An arginine on a helix of the Wohlfahrtiimonas tail fiber assembly protein marked one end of the site, which ran through a proline-containing loop to a second helix. The binder against this target was an antibody Fv. Every structure and binding outcome described here came from computation rather than experiment.

Target sequence: MKTKHFKDKNNNLFGIIIHKENAETWESEIQEDWTEITIEEARDIANPPLTQEELDAQKEAENQAFLASETRRTNDAITVLDDAIEFELATNEEMVQHKELRKYRLMLSRVPNQETWLLNPVWPICPEFFKPKE

Starting Fv: VH: QVQLQESGAEVMKPGASVKISCKATGYTFTDYYMEWMKQRPGGGLEYIGEIYPKGAIAYYNEKFKGKATFTADTSSNTAYMQLSSLTSEDSAVYYCARGRGTRDYWGQGTTLTVSS VL: DIELTQSPATLSVTPGDSVSLSCRASQSIRVLLHWYQQKSHEPPRLLIKYALLRASGIPSRFSGSGSGTDFTLSINSVETEDFGMYFCGQSSQLPYTFGGGTKLEIK

The two are predicted to dock like this:
Amino acid sequence: MKTKHFKDKNNNLFGIIIHKENAETWESEIQEDWTEITIEEARDIANPPLTQEELDAQKEAENQAFLASETRRTNDAITVLDDAIEFELATNEEMVQHKELRKYRLMLSRVPNQETWLLNPVWPICPEFFKPKE
Amino acid sequence: QVQLQESGAEVMKPGASVKISCKATGYTFTDYYMEWMKQRPGGGLEYIGEIYPKGAIAYYNEKFKGKATFTADTSSNTAYMQLSSLTSEDSAVYYCARGRGTRDYWGQGTTLTVSS
Amino acid sequence: DIELTQSPATLSVTPGDSVSLSCRASQSIRVLLHWYQQKSHEPPRLLIKYALLRASGIPSRFSGSGSGTDFTLSINSVETEDFGMYFCGQSSQLPYTFGGGTKLEIK
């Protein structure tokens, strides 16, 4: 192992690189309030929780991606049911599902109009028959 | 204004070692990972690894363990990558970049030529 | 390692055309995919972060979409300055990886 990792009481990170010139002296560089930690612990400290800006950006991206994906999935399902209705092949259950999906699609289209969009949207309730399997 | 300035092009013989520098200005050097990438002729990008200057915490892609070594000098805001035991396969442009995978700023690239 | 597959390898277009570039991940990376442009003799430049968000200073003709495993970079009305290489890169899992690139060239 060529590098030793430490933290102080305030979680500041320090490293000591061990090489030929300090092979017999490197331990004297350790300060009183340092605790030796593993590389994994050091990476956890160095890799702190995302900044609020980073968290917000990821959340905004996930919300936009979810809206797009859910809208496409709903449109695809409606298109199949449109065909069934046009050719007079739809069952009574499919007629009910078609109406529920069209309402769901409409509600999805309004999510970007919410004051809480992009970060904290209120999602419409997905119809039970349309919920993804676990 | 964030800027990453890499050291100049290098021509090296097989078996030698080279040290490429990346000087950071315009931001707090110790707050960000510095990533290193390799790009061979023909265009593909490879992630070599990264260093967090605070504490000299490095991660190396397994493919580059033993080839690349990262260091950082927090007094000069400069990251370094040393490449050892050079072969013609090491001939490439090498980039440093700031960030945790987003790489919002890149160095201008260091061209390394290893010729036998 | 997470493999990113870009397609097509080359797109030949006339300025004014609209194009889409594909990047597919070997496993879900949620939105942790980023798009870069690289012009000849230049370093890569961040275009889109987190699959969907334009980086600072990037023209609105660039847009990103997708999540999970399938991602698209769209360029509406390509301009002459847009020709070059485009790469996707993921930040979901170490080691970070890049796609093989798509070359956008003038027809």

Numbering is sequential along each chain, and binder residues are labelled heavy or light. At the start, target R43 formed a salt bridge with heavy E50 and lay against heavy I57 and Y59. The light chain covered the second helix around target A57, Q58 and A61, with light R30 pairing with target E62. Each trial made replacements in the parent, the best design so far, and was compared with it.

Trial 1, heavy G99R + light L52N, ranked higher and became the parent. In CDR-L2, the leucine had rested against target A61, Q64 and A65. The asparagine stayed against A61 and Q64 while hydrogen bonding to Q64 and the backbone of A61. In CDR-H3, heavy position 99 made no steady contact before or after, and heavy R100 lost its hydrogen bond to target N47. The asparagine's bonds offered the likelier explanation, although neither replacement was tested alone.

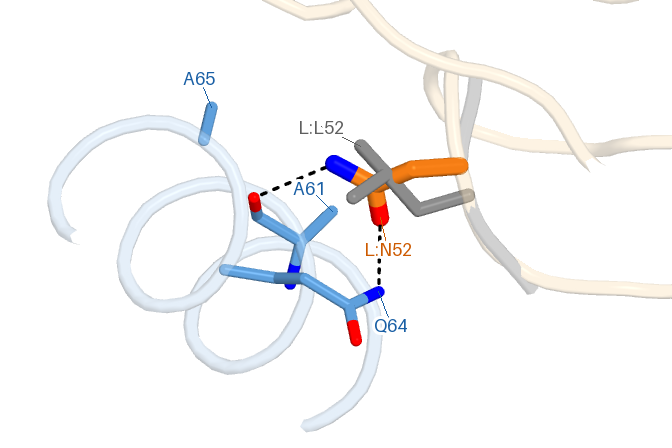
Light L52N beside target A61, Q64 and A65, with the old side chain gray, the new one orange and target residues blue. Throughout, dashed lines are the polar contacts of just the one model drawn; the discussion ignores those that don't recur across predictions.

Trial 2, heavy Y59W, was predicted to be tolerated, and the parent stayed. Both tyrosine and tryptophan at this CDR-H2 position lay against target R43, so the larger ring apparently found nothing more to exploit.

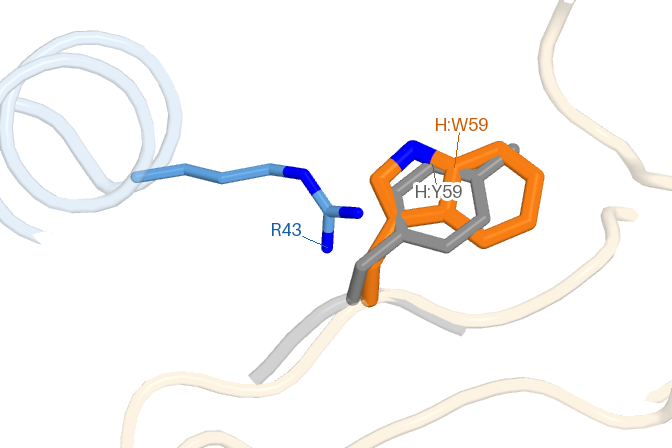
Heavy Y59W beside target R43.

In trial 3, light Y50L + light L53M ranked about level with the parent and was not kept. Within CDR-L2, the new leucine preserved the tyrosine's contacts with target A57 and Q58 and added A61, while the methionine kept A61 and exchanged A57 for E60. Heavy R100 also gained a salt bridge to target E54 and a hydrogen bond to the P48 backbone. These new contacts brought no clear net benefit.

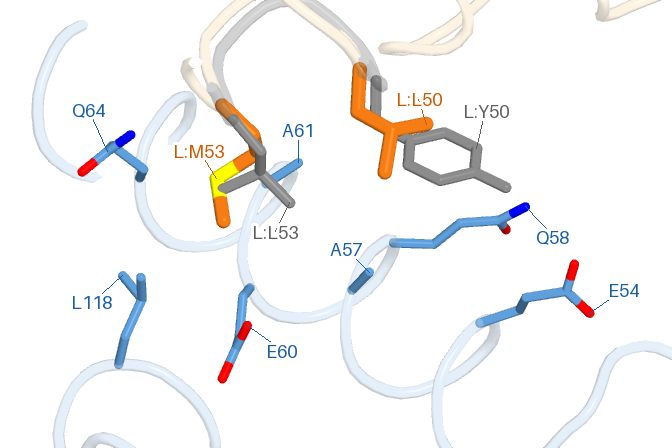
Light Y50L + light L53M near target A57, Q58, E60 and A61.

Trial 4, heavy Y33E + light N52L, gave a poorer predicted binder. The CDR-H1 tyrosine had only grazed target A46, N47 and P48, and the glutamate settled against P48. Restoring leucine at light 52 removed the hydrogen bonds to target A61 and Q64, leaving packing against Q64 and A65. That loss was a plausible cause, though placing a charge beside a proline may also have cost something.

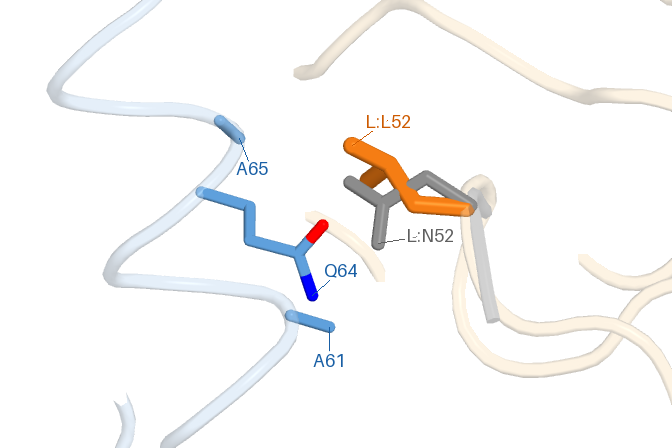
Light N52L beside target A61, Q64 and A65.

Heavy G101Y + light R30H, in trial 5, ranked far lower. The variant could not be placed reliably on the target, so its contacts were unknown. In the parent, the CDR-H3 glycine sat close to target L50 and E54, where a tyrosine might not fit. The CDR-L1 arginine formed a salt bridge with target E62, which a shorter, mostly neutral histidine would struggle to maintain. Either replacement could have been responsible.

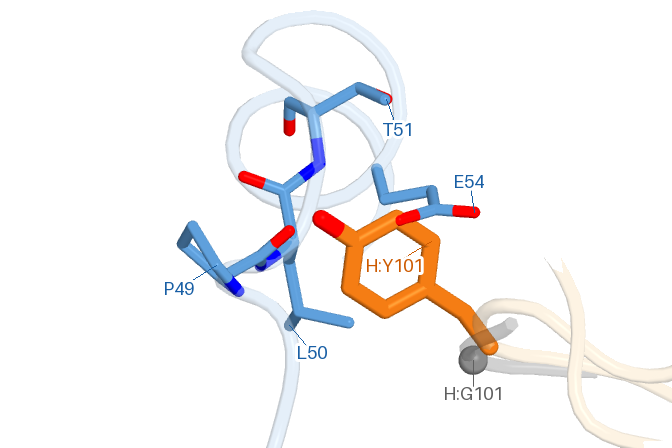
Heavy G101Y, laid onto the parent's pose, near target P49, L50, T51 and E54.

Trial 6 combined light L32K + light N52L and was predicted to be damaging. The CDR-L1 leucine had packed against target Q58, which the lysine scarcely reached, and light 52 again gave up its hydrogen bonds. Gains elsewhere, including a hydrogen bond from light Y50 to target Q58, did not compensate. The result fitted a preference for asparagine at light 52 without isolating it.

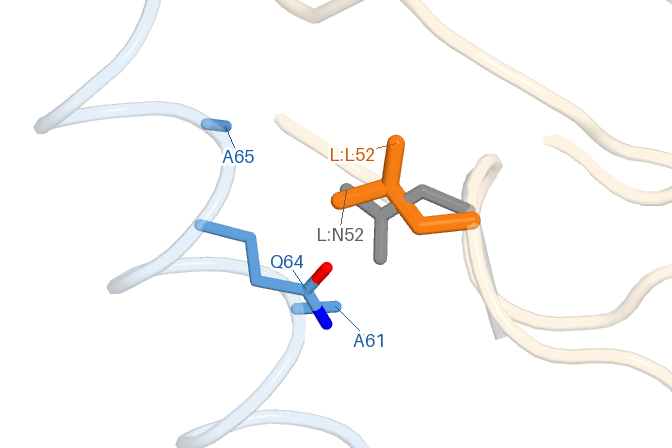
Light N52L with target A61, Q64 and A65.

With heavy A58Q + light L53S, trial 7 was a much poorer predicted binder. The CDR-H2 glutamine retained the alanine's backbone hydrogen bond to target R43 and added a bond to target T3. The small serine, however, gave up the leucine's packing on target A57 and A61, and neighbouring light N52 lost its bond to the A61 backbone and part of its hold on Q64. The leucine may have both covered the alanines and steadied its loop, although the glutamine could have shared the blame.

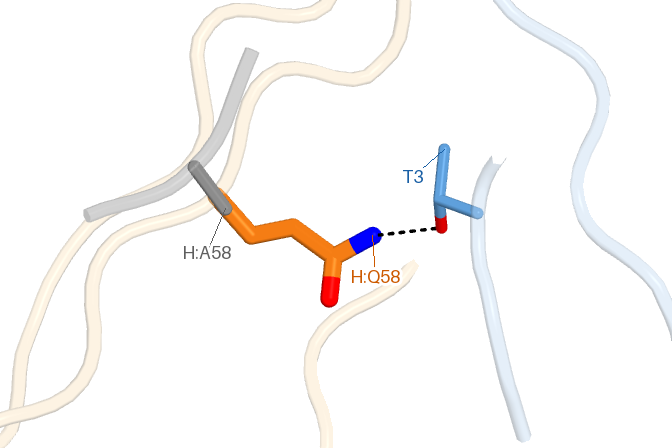
Heavy A58Q beside target T3.

Trial 8, heavy Y59L + light N52Q, was predicted to be severely damaging. Leucine still lay against target R43, as the tyrosine had. Glutamine kept contact with target A61 but made none of the asparagine's hydrogen bonds, and light L53 came away from A61. Glutamine carries the same amide one carbon farther out, which may have spoiled the fit to the helix.

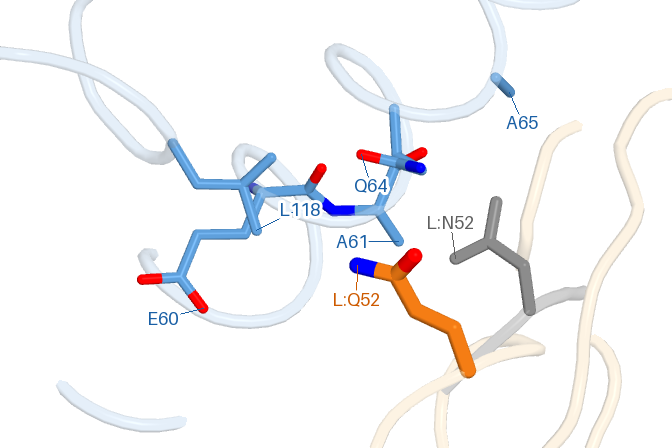
Light N52Q near target E60, A61, Q64 and A65.

In trial 9, heavy Y52M + light N52Q ranked lower. The CDR-H2 tyrosine had spanned target A46 and P48, whereas methionine reached only A46. This time the glutamine found hydrogen bonds, to target E60 and the A57 backbone, but light L53 again lost A61 and light Y50 lost A57. The longer amide seemed to disturb nearby packing, though its effect could not be separated from the loss of the heavy-chain ring.

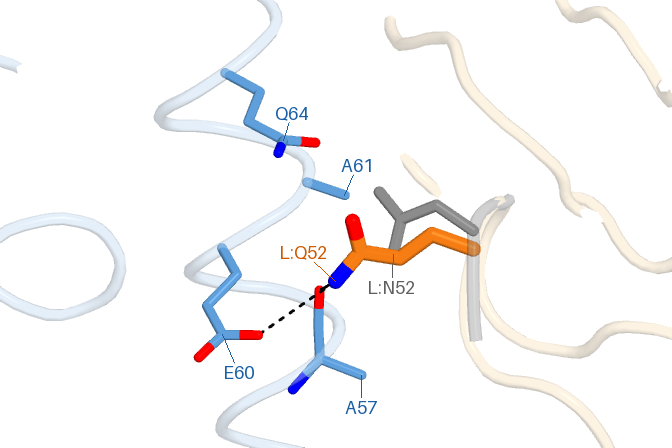
Light N52Q, with the old binder laid onto the new pose, near target A57, E60, A61 and Q64.

Light Y50S, in trial 10, made a poorer predicted binder. Tyrosine had covered target A57 and Q58, while serine merely brushed A61. Since leucine had been tolerated here as part of trial 3, the position appeared to need enough bulk to reach the helix, though not necessarily a ring.

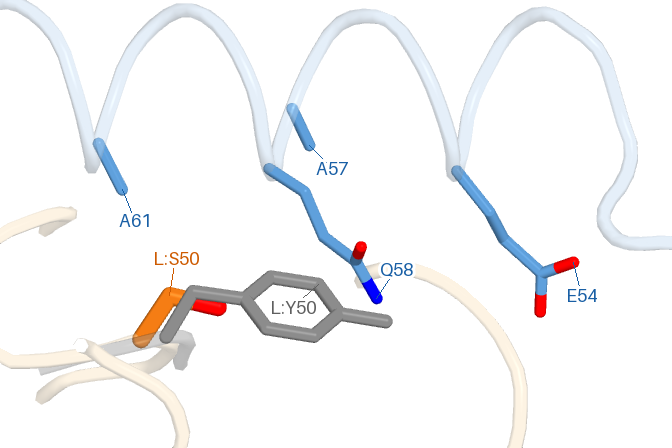
Light Y50S near target E54, A57, Q58 and A61.

Trial 11, heavy I57P + light R30L, ranked far below the parent and yielded no dependable model of the complex. The CDR-H2 isoleucine had nestled among target H5, L13, A42, R43 and A46. Proline would be expected to fill that space less well and constrain the loop, while leucine at light 30 could not form the salt bridge to target E62. The two costs could not be told apart.

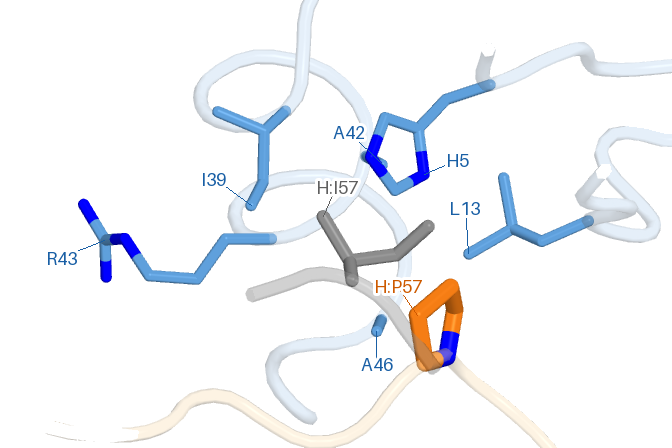
Heavy I57P among target H5, L13, A42, R43 and A46.

Heavy Y59G was predicted to be tolerated in trial 12, leaving the parent unchanged. Glycine lost nearly all of the tyrosine's contact with target R43. With both tryptophan and glycine accepted, that packing seemed to contribute little, which also pointed toward light N52Q as the problem in trial 8. A contact can be present in a model without mattering much.

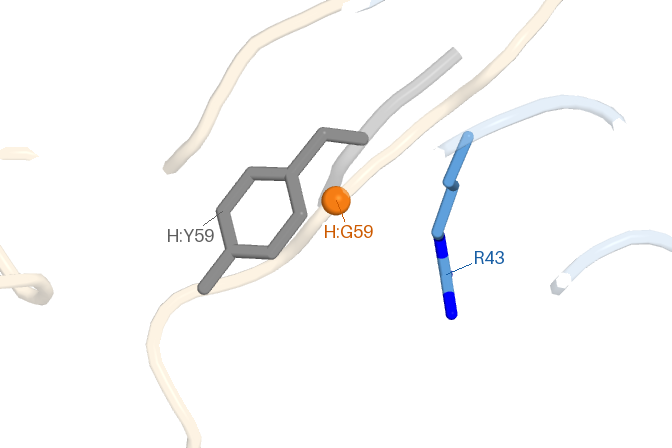
Heavy Y59G beside target R43.

Trial 13, heavy Y33A + light L32F, was predicted to be advantageous, and both replacements were carried forward. Heavy 33 remained at the margin of the contact, and phenylalanine took over the leucine's place against target Q58. Heavy Y52 gained packing on target R43 and N47, and light Y50 gained a hydrogen bond to Q58. The smaller alanine may have let heavy Y52 settle, or the phenylalanine may have offered the glutamine a broader face.

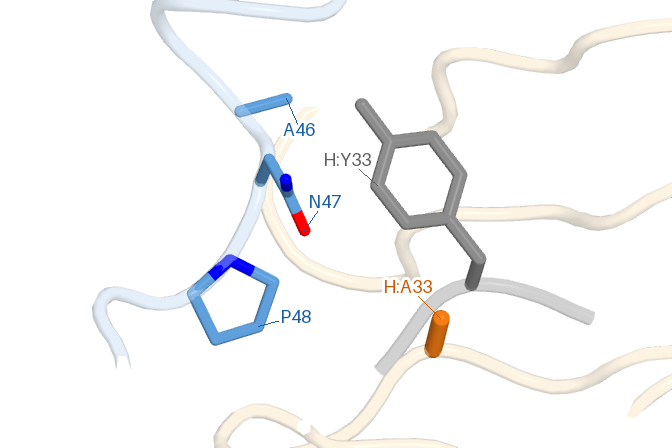
Heavy Y33A near target A46, N47 and P48.

Against this parent, heavy Y32K + heavy E50Q ranked lower in trial 14. The CDR-H1 tyrosine had only skimmed target P48, and lysine made no lasting contact. Heavy E50 no longer held its original salt bridge, and glutamine did not engage the target either. Heavy Y52 lost its packing on target R43 while gaining a hydrogen bond to N47. The direct contacts of the replaced residues did not explain the decline.

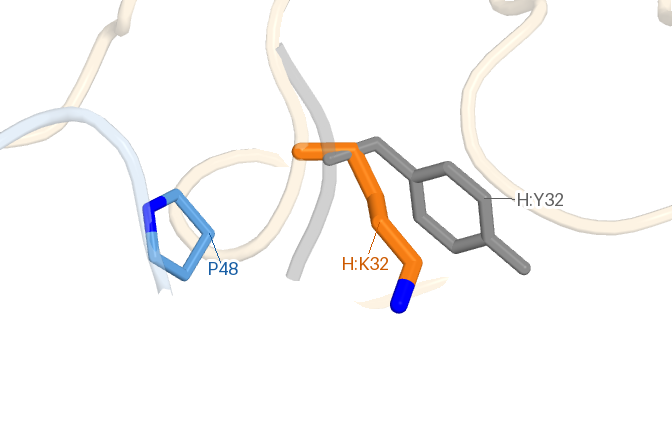
Heavy Y32K near target P48.

Trial 15, heavy D31F, left the ranking essentially unchanged and was not adopted. Aspartate and phenylalanine alike only grazed target P48, suggesting that this CDR-H1 position was too peripheral for its chemistry to count.

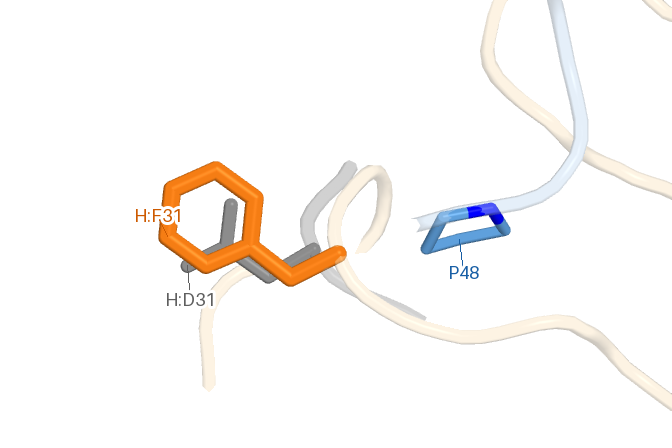
Heavy D31F near target P48.

In trial 16, heavy E50W was predicted to be damaging. Unlike the parent's glutamate, the CDR-H2 tryptophan pressed against target R43, but heavy Y52 lost its packing on both R43 and N47. The bulky ring probably gained its contact at the expense of a more useful neighbour.

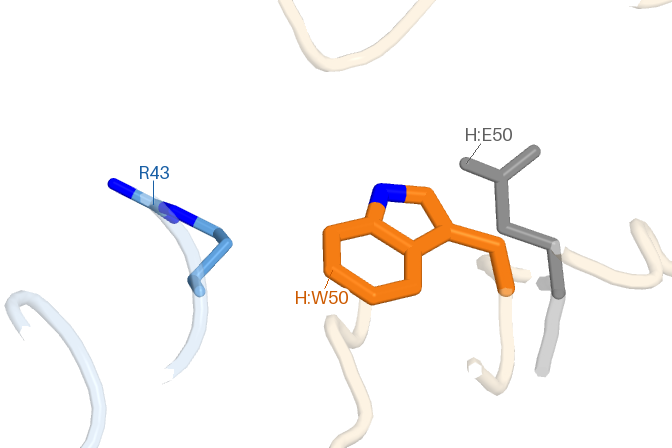
Heavy E50W beside target R43.

Trial 17, heavy G55Y, gave a better predicted binder and became the parent. The CDR-H2 glycine had made no steady contact in the preceding parent, whereas tyrosine lay against target L13 and A46. Heavy R99 gained a hydrogen bond to target N47, while heavy R100 lost one to the P49 backbone and light Y50 lost contact with A57. Covering the nonpolar patch likely outweighed those losses.

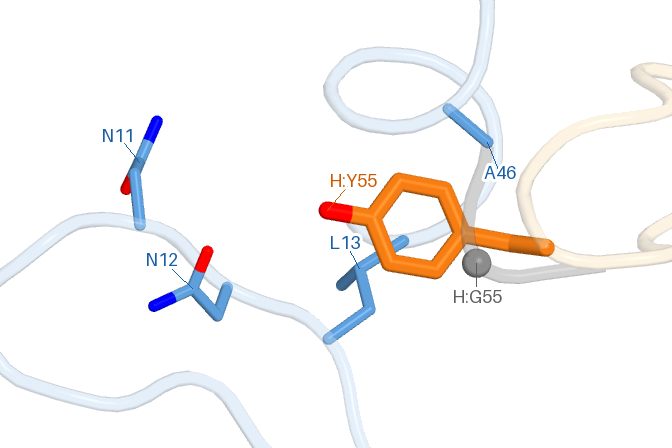
Heavy G55Y near target N11, N12, L13 and A46.

The best design overall therefore carried heavy Y33A + heavy G55Y + heavy G99R + light L32F + light L52N. It ranked far higher than the start, and its interface was predicted with confidence.

Final Fv: VH: QVQLQESGAEVMKPGASVKISCKATGYTFTDYAMEWMKQRPGGGLEYIGEIYPKYAIAYYNEKFKGKATFTADTSSNTAYMQLSSLTSEDSAVYYCARRRGTRDYWGQGTTLTVSS VL: DIELTQSPATLSVTPGDSVSLSCRASQSIRVFLHWYQQKSHEPPRLLIKYANLRASGIPSRFSGSGSGTDFTLSINSVETEDFGMYFCGQSSQLPYTFGGGTKLEIK

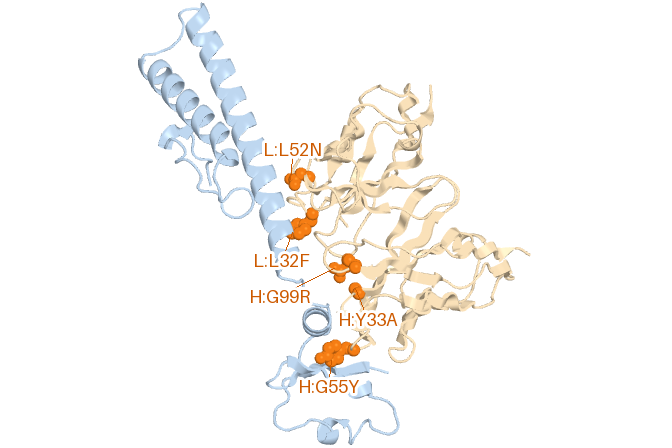
The whole final complex, with the target pale blue, the binder pale orange and side chains that differ from the start as orange spheres.

Around target R43, the predictions favored aromatic and nonpolar cover from CDR-H2: heavy Y52 across R43, A46, N47 and P48, heavy Y55 on L13 and A46, and heavy I57 on A42, R43 and A46. Heavy A58 added a backbone hydrogen bond, while heavy 31 and 59 accepted very different side chains. In the middle of the site, heavy R99 bonded to target N47 and heavy R100 paired with target E54, though neither contribution was isolated.

On the second helix, the predictions favored substantial side chains at light 50 and 53 over target A57, Q58 and A61, and the short amide of light N52 for hydrogen bonds to A61 and Q64. The best design also kept light V31 against the helix and positively charged light R30 opposite target E62. Light F32 and heavy A33 were favored as a pair.

The clearest things to avoid were serine at light 50 and tryptophan at heavy 50, each tested alone. Paired replacements also argued, less directly, against leucine or glutamine at light 52, serine at light 53, lysine at light 32, proline at heavy 57, bulk at heavy 101, and giving up heavy Y52 or light R30.